Researcher: The target is an AraC family transcriptional regulator from Paraburkholderia, possibly just one domain of it: MSASLVELARFKGGLSPRDLARAKELIDSNLSGAVSLAFLGKECGMSPNHFARAFKQSTGVPPHRWLLLRRVELAKALIEGGDMTASEIASATGFADQSHFIRVFSRIVGVTPAAWKGTRSYVWPPQRKEQ

The starting design is a 67-residue minibinder: SEESIKRRLEKAKQAEKNTKDLIKEIREKIKIIKEGKISEEEYKKIISEIIEDIQNLIEFVEDVALE

Co-folded model of the target and the binder:
């Protein structure tokens, strides 16, 4: 089997470690803004559909879902920081407004941001998803 | 608010562009299939890619709907 075929089998539809790190960096650098599938694909030498499939193979989730999950993780960190309103957190994490933030956070986390913040202040341990 | 509406419109515009880019690839592959000037092995490969591309499009639309 040629070296090219072995390399294709090794990646099996995923991104190389270099391309994965680059894609994650680009998404993290643009959490509050717009992320183009065409741009991400171009950075990895792939079409938009090829990139979306390869990203999902490497991370377990499609690129847009990954972006939403990263925004929610940033929001959790800002809540733990203690001094921002829901409106301010929404703006800082790339949600259109407070109601958009609350809806997406609640769908992903399972509770509202206010409820999640409240459980962080209880004596017994809060429920947190492992990274 | 007017700023909130502008941000929602910009996100919708971005989702539309991503959707159009994904659809464009599917249309190009369908055109190749319809021209019929490819081997049976190439035909099977392109059909498989179209199916995967449609699955990606569905997932993208579902994820946008979370917002």
């Amino acid at each position: 089997m040629s070296a090219s075929l072995v390399e294709l089998a090794r990646f099996k539809g995923g991104l190389s470690p270099r391309d994965l790190a680059r894609a994650k960096e680009l998404i993290d650098s643009n959490l509050s803004g717009a992320v183009s599938l065409a741009f991400l694909g171009k950075e990895c030498g792939m079409s938009p559909n090829h990139f979306a499939r390869a990203f999902k193979q490497s991370t377990g989730v499609p690129p847009h879902r990954w972006l939403l999950l990263r925004r929610v993780e940033l929001a959790k960190a800002l809540i733990e920081g203690g001094d921002m309103t829901a409106s301010e957190i929404a703006s800082a994490t790339g949600f259109a407004d407070q109601s958009h933030f609350i809806r997406v956070f609640s769908r992903i986390v399972g509770v509202t941001p206010a409820a999640w913040k409240g459980t962080r202040s209880y004596v017994w341990p809060p429920q947190r998803k492992e990274q | 608010s007017e700023e909130s509406i502008k941000r929602r419109l910009e996100k919708a515009k971005q989702a539309e562009k991503n959707t159009k880019d994904l659809i464009k690839e599917i249309r190009e592959k369908i055109k190749i299939i319809k021209e019929g000037k490819i081997s049976e092995e190439e035909y099977k490969k392109i059909i498989s890619e179209i199916i995967e591309d449609i699955q990606n499009l569905i997932e993208f639309v579902e994820d946008v709907a979370l917002e």

How does it sit?

Modeller: It lays two helices against the target. The first runs from the target's Asp97 and Ala96 past Leu37 to Asn49. The second returns along the target's Arg53, Lys56, His64 and Arg65, offering mostly acidic side chains, and the binder ends near the target's His100 and Arg103. All structures and outcomes here are computed, and none has been checked by experiment. Each variant is compared with the reference, the best design so far.

Researcher: What does E67Q do?

Modeller: It ranks worse than the starting design. The binder's terminal Glu67 forms a salt bridge with the target's Arg71, hydrogen bonds to His64 and rests against Leu68, His100 and Val104. Glutamine keeps only the His100 contact and a backbone hydrogen bond to the target's Arg103, suggesting that the charge helps seat the tail.

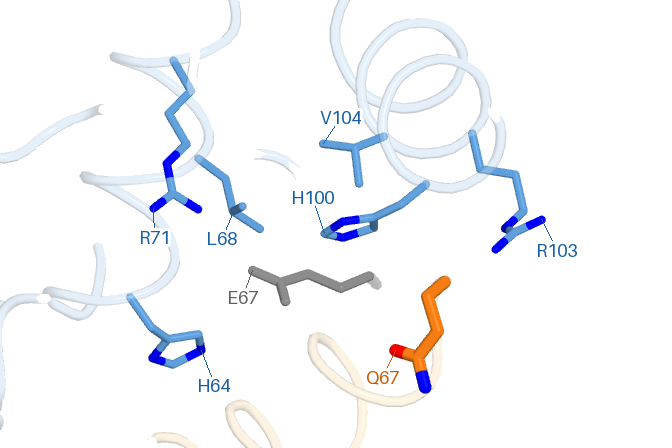
E67Q near the target's His64, Arg71 and His100, with the old side chain gray, the new one orange and target residues blue. In every panel, a dashed line is a polar contact in that particular model; only those that persist from model to model count as bonds in the text.

Researcher: And E25D+E52S?

Modeller: Computed binding goes down sharply. In the reference, binder Glu25 hydrogen bonds to the target's Ser47 and Asn49, while binder Glu52 pairs with the target's Arg53. The variant has no reliable placement. Aspartate's shorter reach or serine's lack of charge could be responsible.

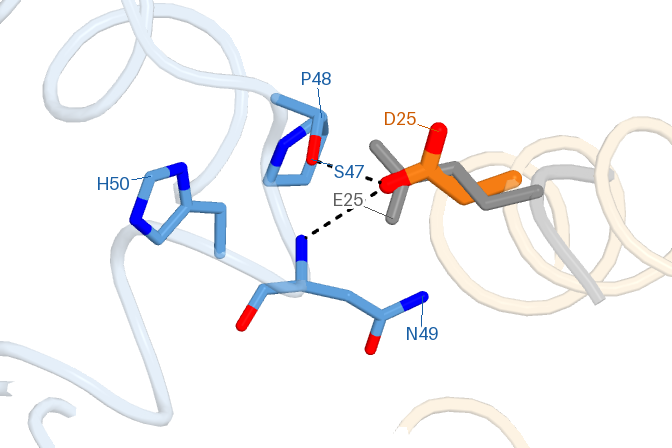
E25D beside the target's Ser47, Pro48 and Asn49.

Researcher: What about N56A?

Modeller: It is far less likely to bind, by the model. Binder Asn56 hydrogen bonds to both the side chain and backbone of the target's Asn49. Alanine's methyl group can do neither, and the predicted arrangement becomes uncertain, so this amide looks like an anchor.

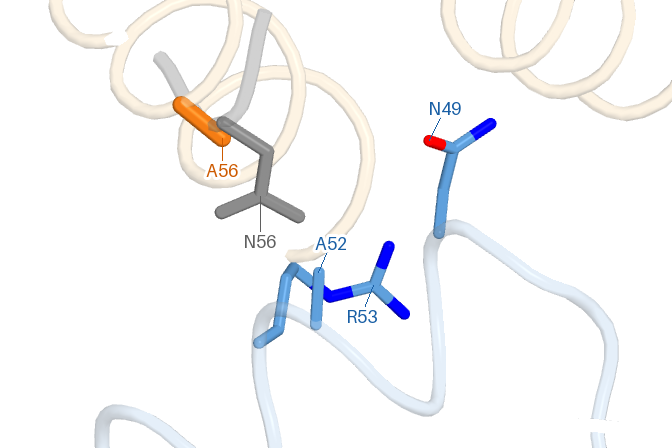
N56A with the target's Asn49, Ala52 and Arg53.

Researcher: How does E67P fare?

Modeller: It ranks worse. Proline retains the backbone hydrogen bond to the target's Arg103 but gives up glutamate's other contacts, including the bridge to Arg71. New salt bridges elsewhere apparently don't compensate. As with glutamine, the tail seems to miss its acidic side chain.

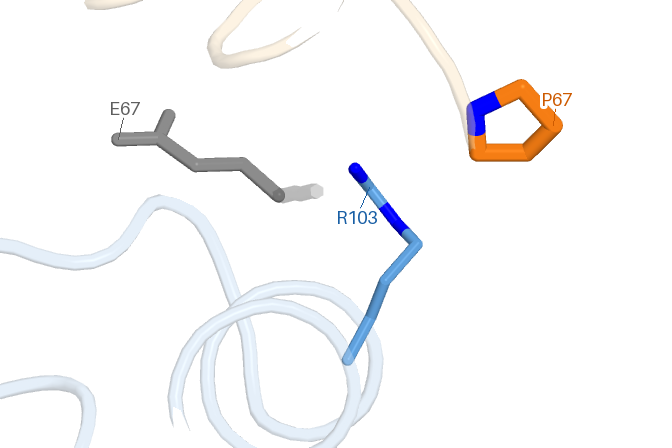
E67P near the target's Arg103, with the old binder laid onto the new pose.

Researcher: Next door, L66F?

Modeller: Computed binding is about unchanged. Like leucine, the ring lies against the target's Arg65 and Leu68. It also reaches Arg107 and Ile108, while a backbone hydrogen bond to the target's Arg103 disappears. The extra hydrophobic contact brings no evident gain, and the starting design remains the reference.

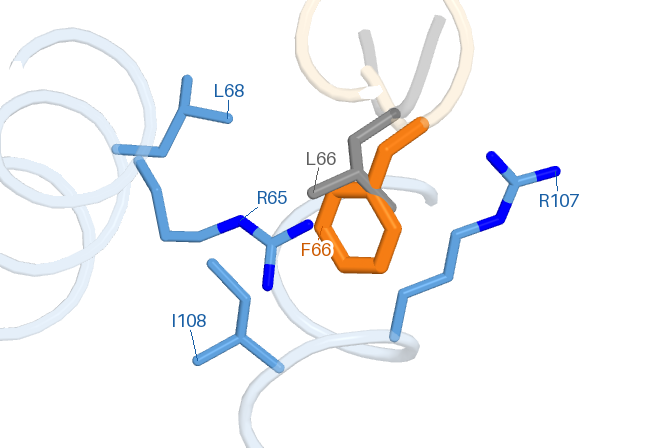
L66F among the target's Arg65, Leu68, Arg107 and Ile108.

Researcher: What happens with D63Q?

Modeller: It is predicted to diminish binding greatly. Binder Asp63 sits against the target's His64 and forms a salt bridge with Arg65. With the longer, neutral glutamine, no convincing complex emerges. A short acid probably suits this basic patch.

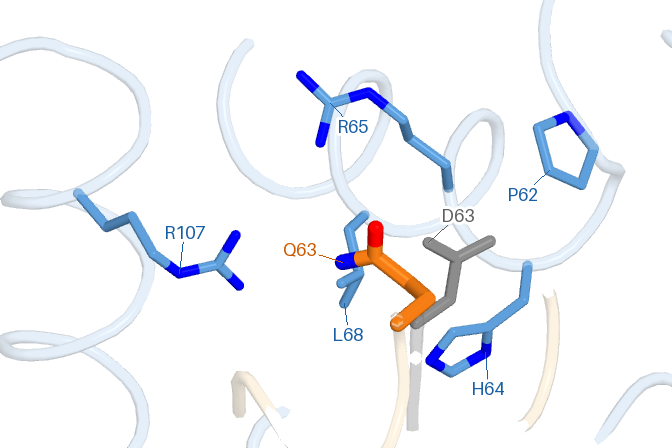
D63Q near the target's His64, Arg65 and Arg107.

Researcher: And D21F?

Modeller: That ranks far worse. Binder Asp21 only grazes the target's Ala38 and Pro48, and the phenylalanine variant cannot be placed with confidence. The site may disfavor a bulky, nonpolar group, but such light contacts don't explain so large a drop.

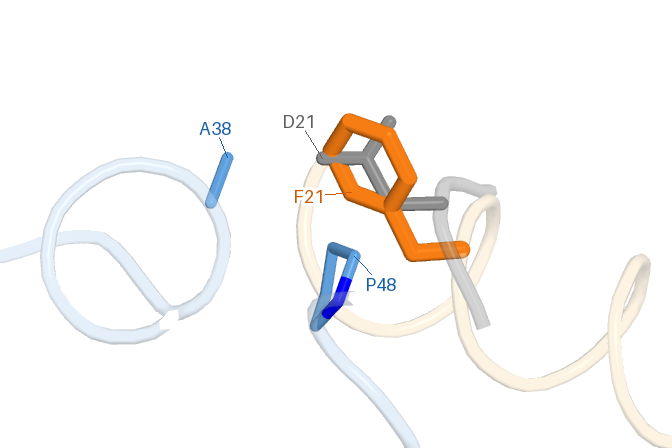
D21F beside the target's Ala38 and Pro48.

Researcher: What does K11L do?

Modeller: Computed binding goes up, and this variant becomes the reference. Binder Lys11 hydrogen bonds to the backbone of the target's Gly94 and lies along Phe95, Ala96 and His100, but it also brings a positive charge close to the target's Arg71. Leucine touches this area only lightly, so relief of repulsion is a likelier explanation than tighter packing. Binder Glu67 also gains a hydrogen bond to the target's His100.

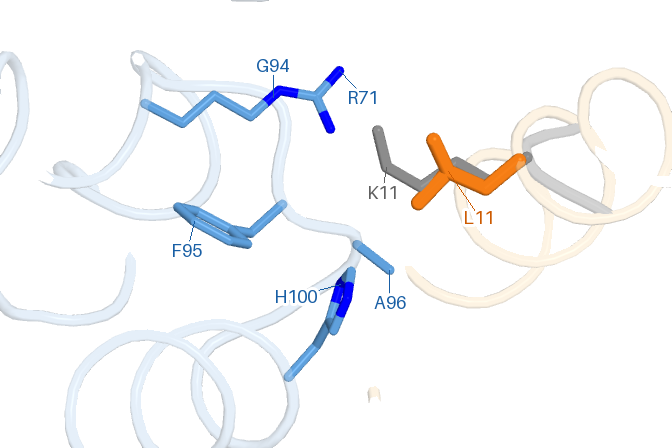
K11L with the target's Arg71, Gly94, Ala96 and His100.

Researcher: From there, L11D+K17Y?

Modeller: The pair is much less likely to bind, by the model, and yields no dependable structure. In the reference, binder Leu11 skims the target's Arg71 and Ala96, and binder Lys17 skims its Ala38. Aspartate might seem a natural partner for arginine, but partly burying a charge can be costly. The bulky tyrosine could equally be the cause.

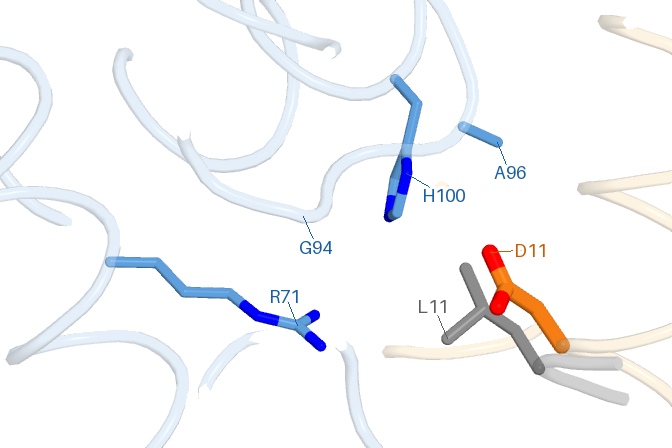
L11D near the target's Arg71, Gly94, Ala96 and His100.

Researcher: How about N18Q+E49Q?

Modeller: It ranks worse. Binder Gln18 still touches the target's Leu37 but lacks asparagine's hydrogen bond to that backbone. Binder Gln49 stays against the target's Arg53 without glutamate's salt bridge. Each edit removes a polar interaction, so either could contribute.

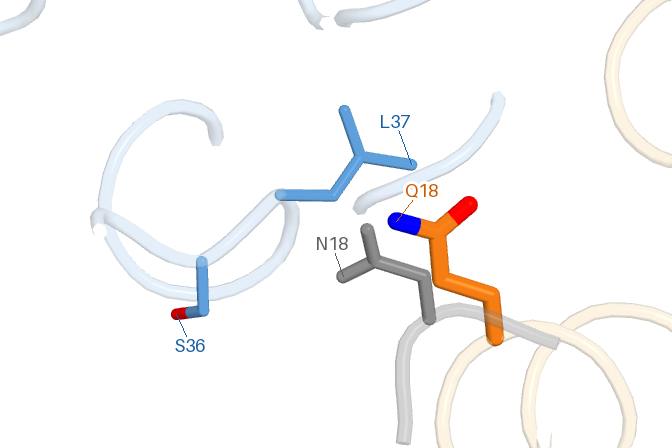
N18Q beside the target's Ser36 and Leu37.

Researcher: And E52K+L66D?

Modeller: Together they are predicted to boost binding, and both carry forward. Binder Lys52 rests against the target's Arg53, as glutamate does, and binder Asp66 takes over leucine's contact with the target's Arg107. An acid plausibly suits those arginine-rich surroundings, though no new salt bridge appears. The first helix also gains contacts, including binder Lys17 with the target's Ser36. Neither edit can be credited alone.

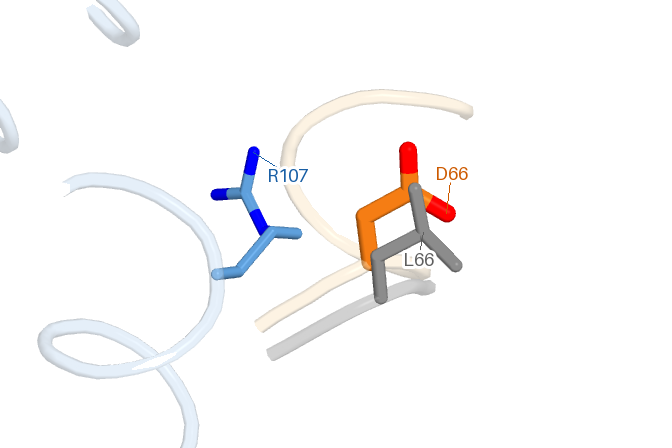
L66D next to the target's Arg107.

Researcher: What comes of S4M+D53E?

Modeller: Computed binding falls steeply. Methionine stays against the target's Asp97 but cannot make serine's hydrogen bond to it. Binder Glu53 still touches the target's Asn49 yet loses aspartate's salt bridge to the target's Arg53. The shares of the two edits are unknown, but keeping a charge evidently need not keep its pairing.

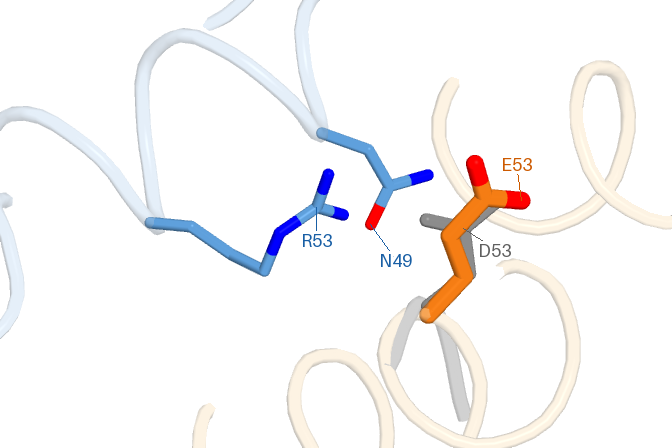
D53E with the target's Asn49 and Arg53.

Researcher: What about E3K?

Modeller: It is more likely to bind, by the model, and becomes the reference. Binder Glu3 has no lasting contact with the target, and lysine merely brushes the target's Ser91. The contacts don't explain the gain.

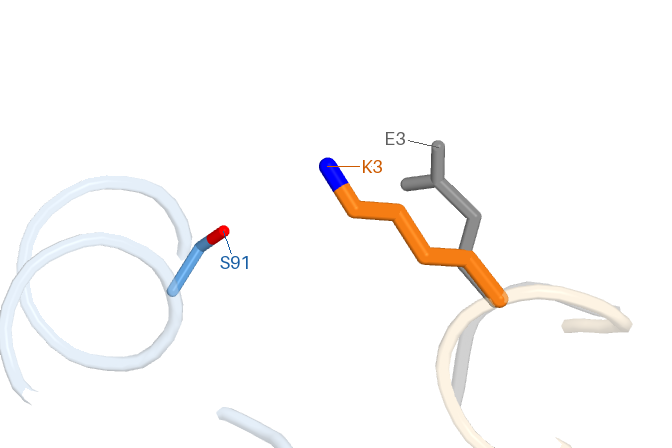
E3K near the target's Ser91.

Researcher: And E59D?

Modeller: It ranks about the same, so the reference keeps glutamate. Both acids form a salt bridge with the target's Lys56 and touch its Pro62. Lysine's flexibility may let it accommodate either length.

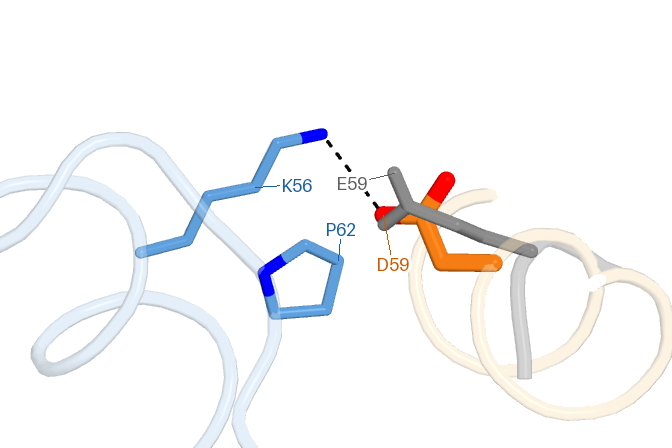
E59D beside the target's Lys56 and Pro62.

Researcher: How does D21L do?

Modeller: It is predicted to diminish binding substantially. Leucine keeps a faint contact with the target's Ala38 and loses the one with Pro48. Nearby, binder Lys17 leaves the target's Ser36, and binder Asn18 loses its hold on the target's Leu37. Together with phenylalanine, this suggests that larger hydrophobic residues here disturb how the helix sits.

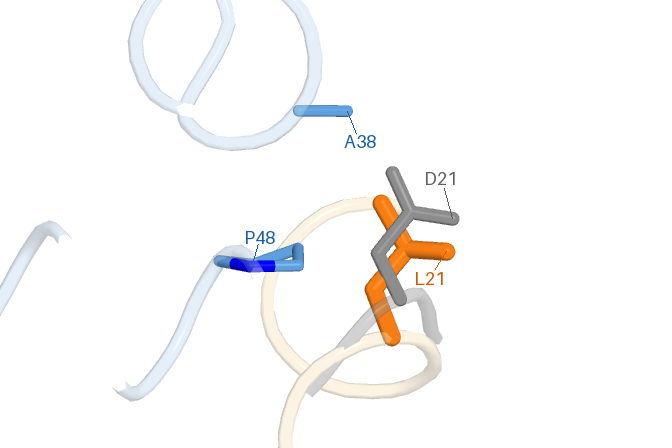
D21L with the target's Ala38 and Pro48.

Researcher: What about E25M?

Modeller: Computed binding goes down. Methionine still lies against the target's Ser47 and Asn49, but glutamate's hydrogen bonds to them vanish, as does the one from binder Asn56 to the target's Asn49. Filling the space seems insufficient without oxygens to accept those bonds.

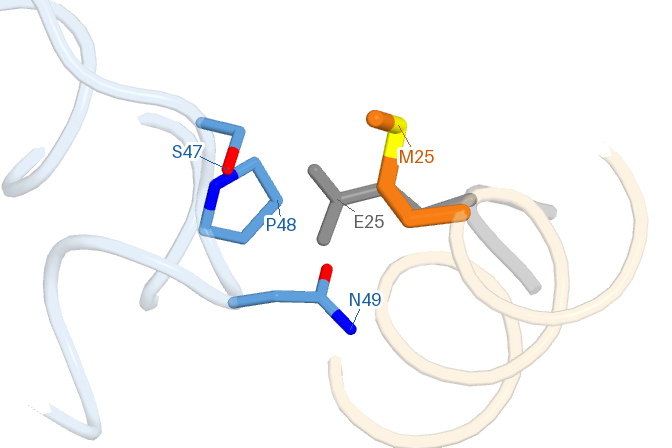
E25M against the target's Ser47, Pro48 and Asn49.

Researcher: And L11F+E25Q?

Modeller: That ranks far worse, with no trustworthy placement. In the reference, binder Leu11 sits against the target's Ala96, where a ring might crowd the fit. Glutamine matches the length of binder Glu25 but changes the charge and hydrogen bonding offered to the target's Ser47 and Asn49. Either edit could account for the drop.

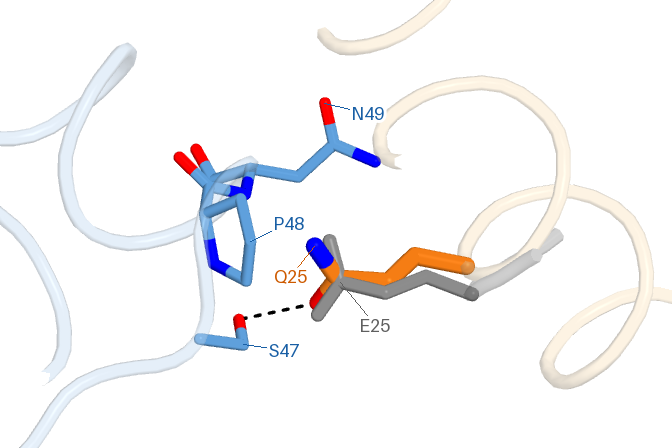
E25Q near the target's Ser47, Pro48 and Asn49.

Researcher: What does N18Y do?

Modeller: It is far less likely to bind, by the model. Tyrosine touches the target's Leu37 but, like glutamine, misses the backbone hydrogen bond. Binder Leu22 also loses contact with that leucine, and binder Asn56 loses its bond to the target's Asn49. Asparagine's short reach seems to suit the spacing here.

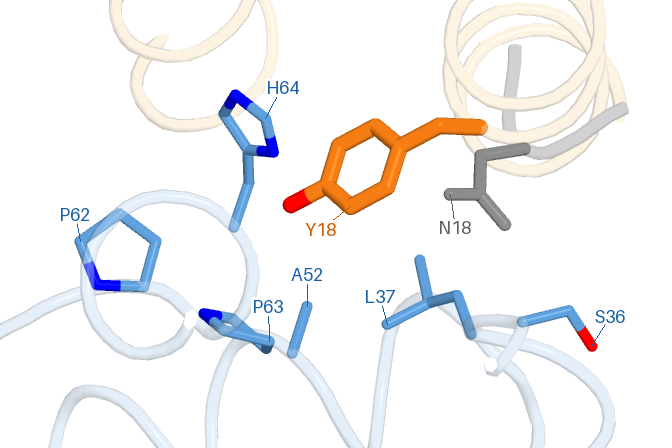
N18Y with the target's Ser36, Leu37, Pro62 and His64.

Researcher: Which design comes out best overall?

Modeller: The one carrying E3K+K11L+E52K+L66D: SEKSIKRRLELAKQAEKNTKDLIKEIREKIKIIKEGKISEEEYKKIISEIIKDIQNLIEFVEDVADE

It ranks far better than the start, and its interface is predicted with confidence.

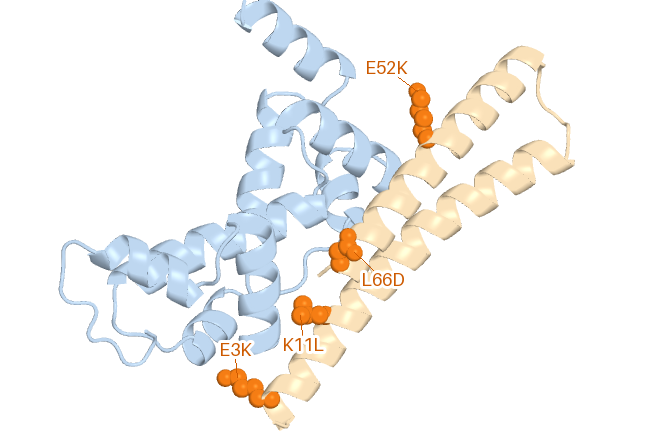
The whole final complex, with the target pale blue, the binder pale orange and the side chains that differ from the start as orange spheres.

Researcher: So what does this target want from a binder?

Modeller: The predictions favor precisely placed polar groups: binder Glu25 and Asn56 hydrogen bonding around the target's Asn49, and binder Asn18 reaching the backbone of the target's Leu37. They also favor acids along the basic surface, with binder Asp63 facing the target's Arg65 and binder Glu67 near its His64 and His100. Either acid serves at binder position 59, opposite the target's Lys56.

At binder position 11, leucine is preferred to lysine near the target's Ala96 and Arg71. Binder Ser4 and Asp53 look worth keeping, and Lys52 and Asp66 worth adopting, though each is supported only as part of a pair. Binder Lys3 helps for no clear reason.

The predictions argue against bulky hydrophobic residues at binder positions 18 and 21, against removing the charge at 63 or 67, and against trading the hydrogen bonds at 25 or 56 for nonpolar side chains.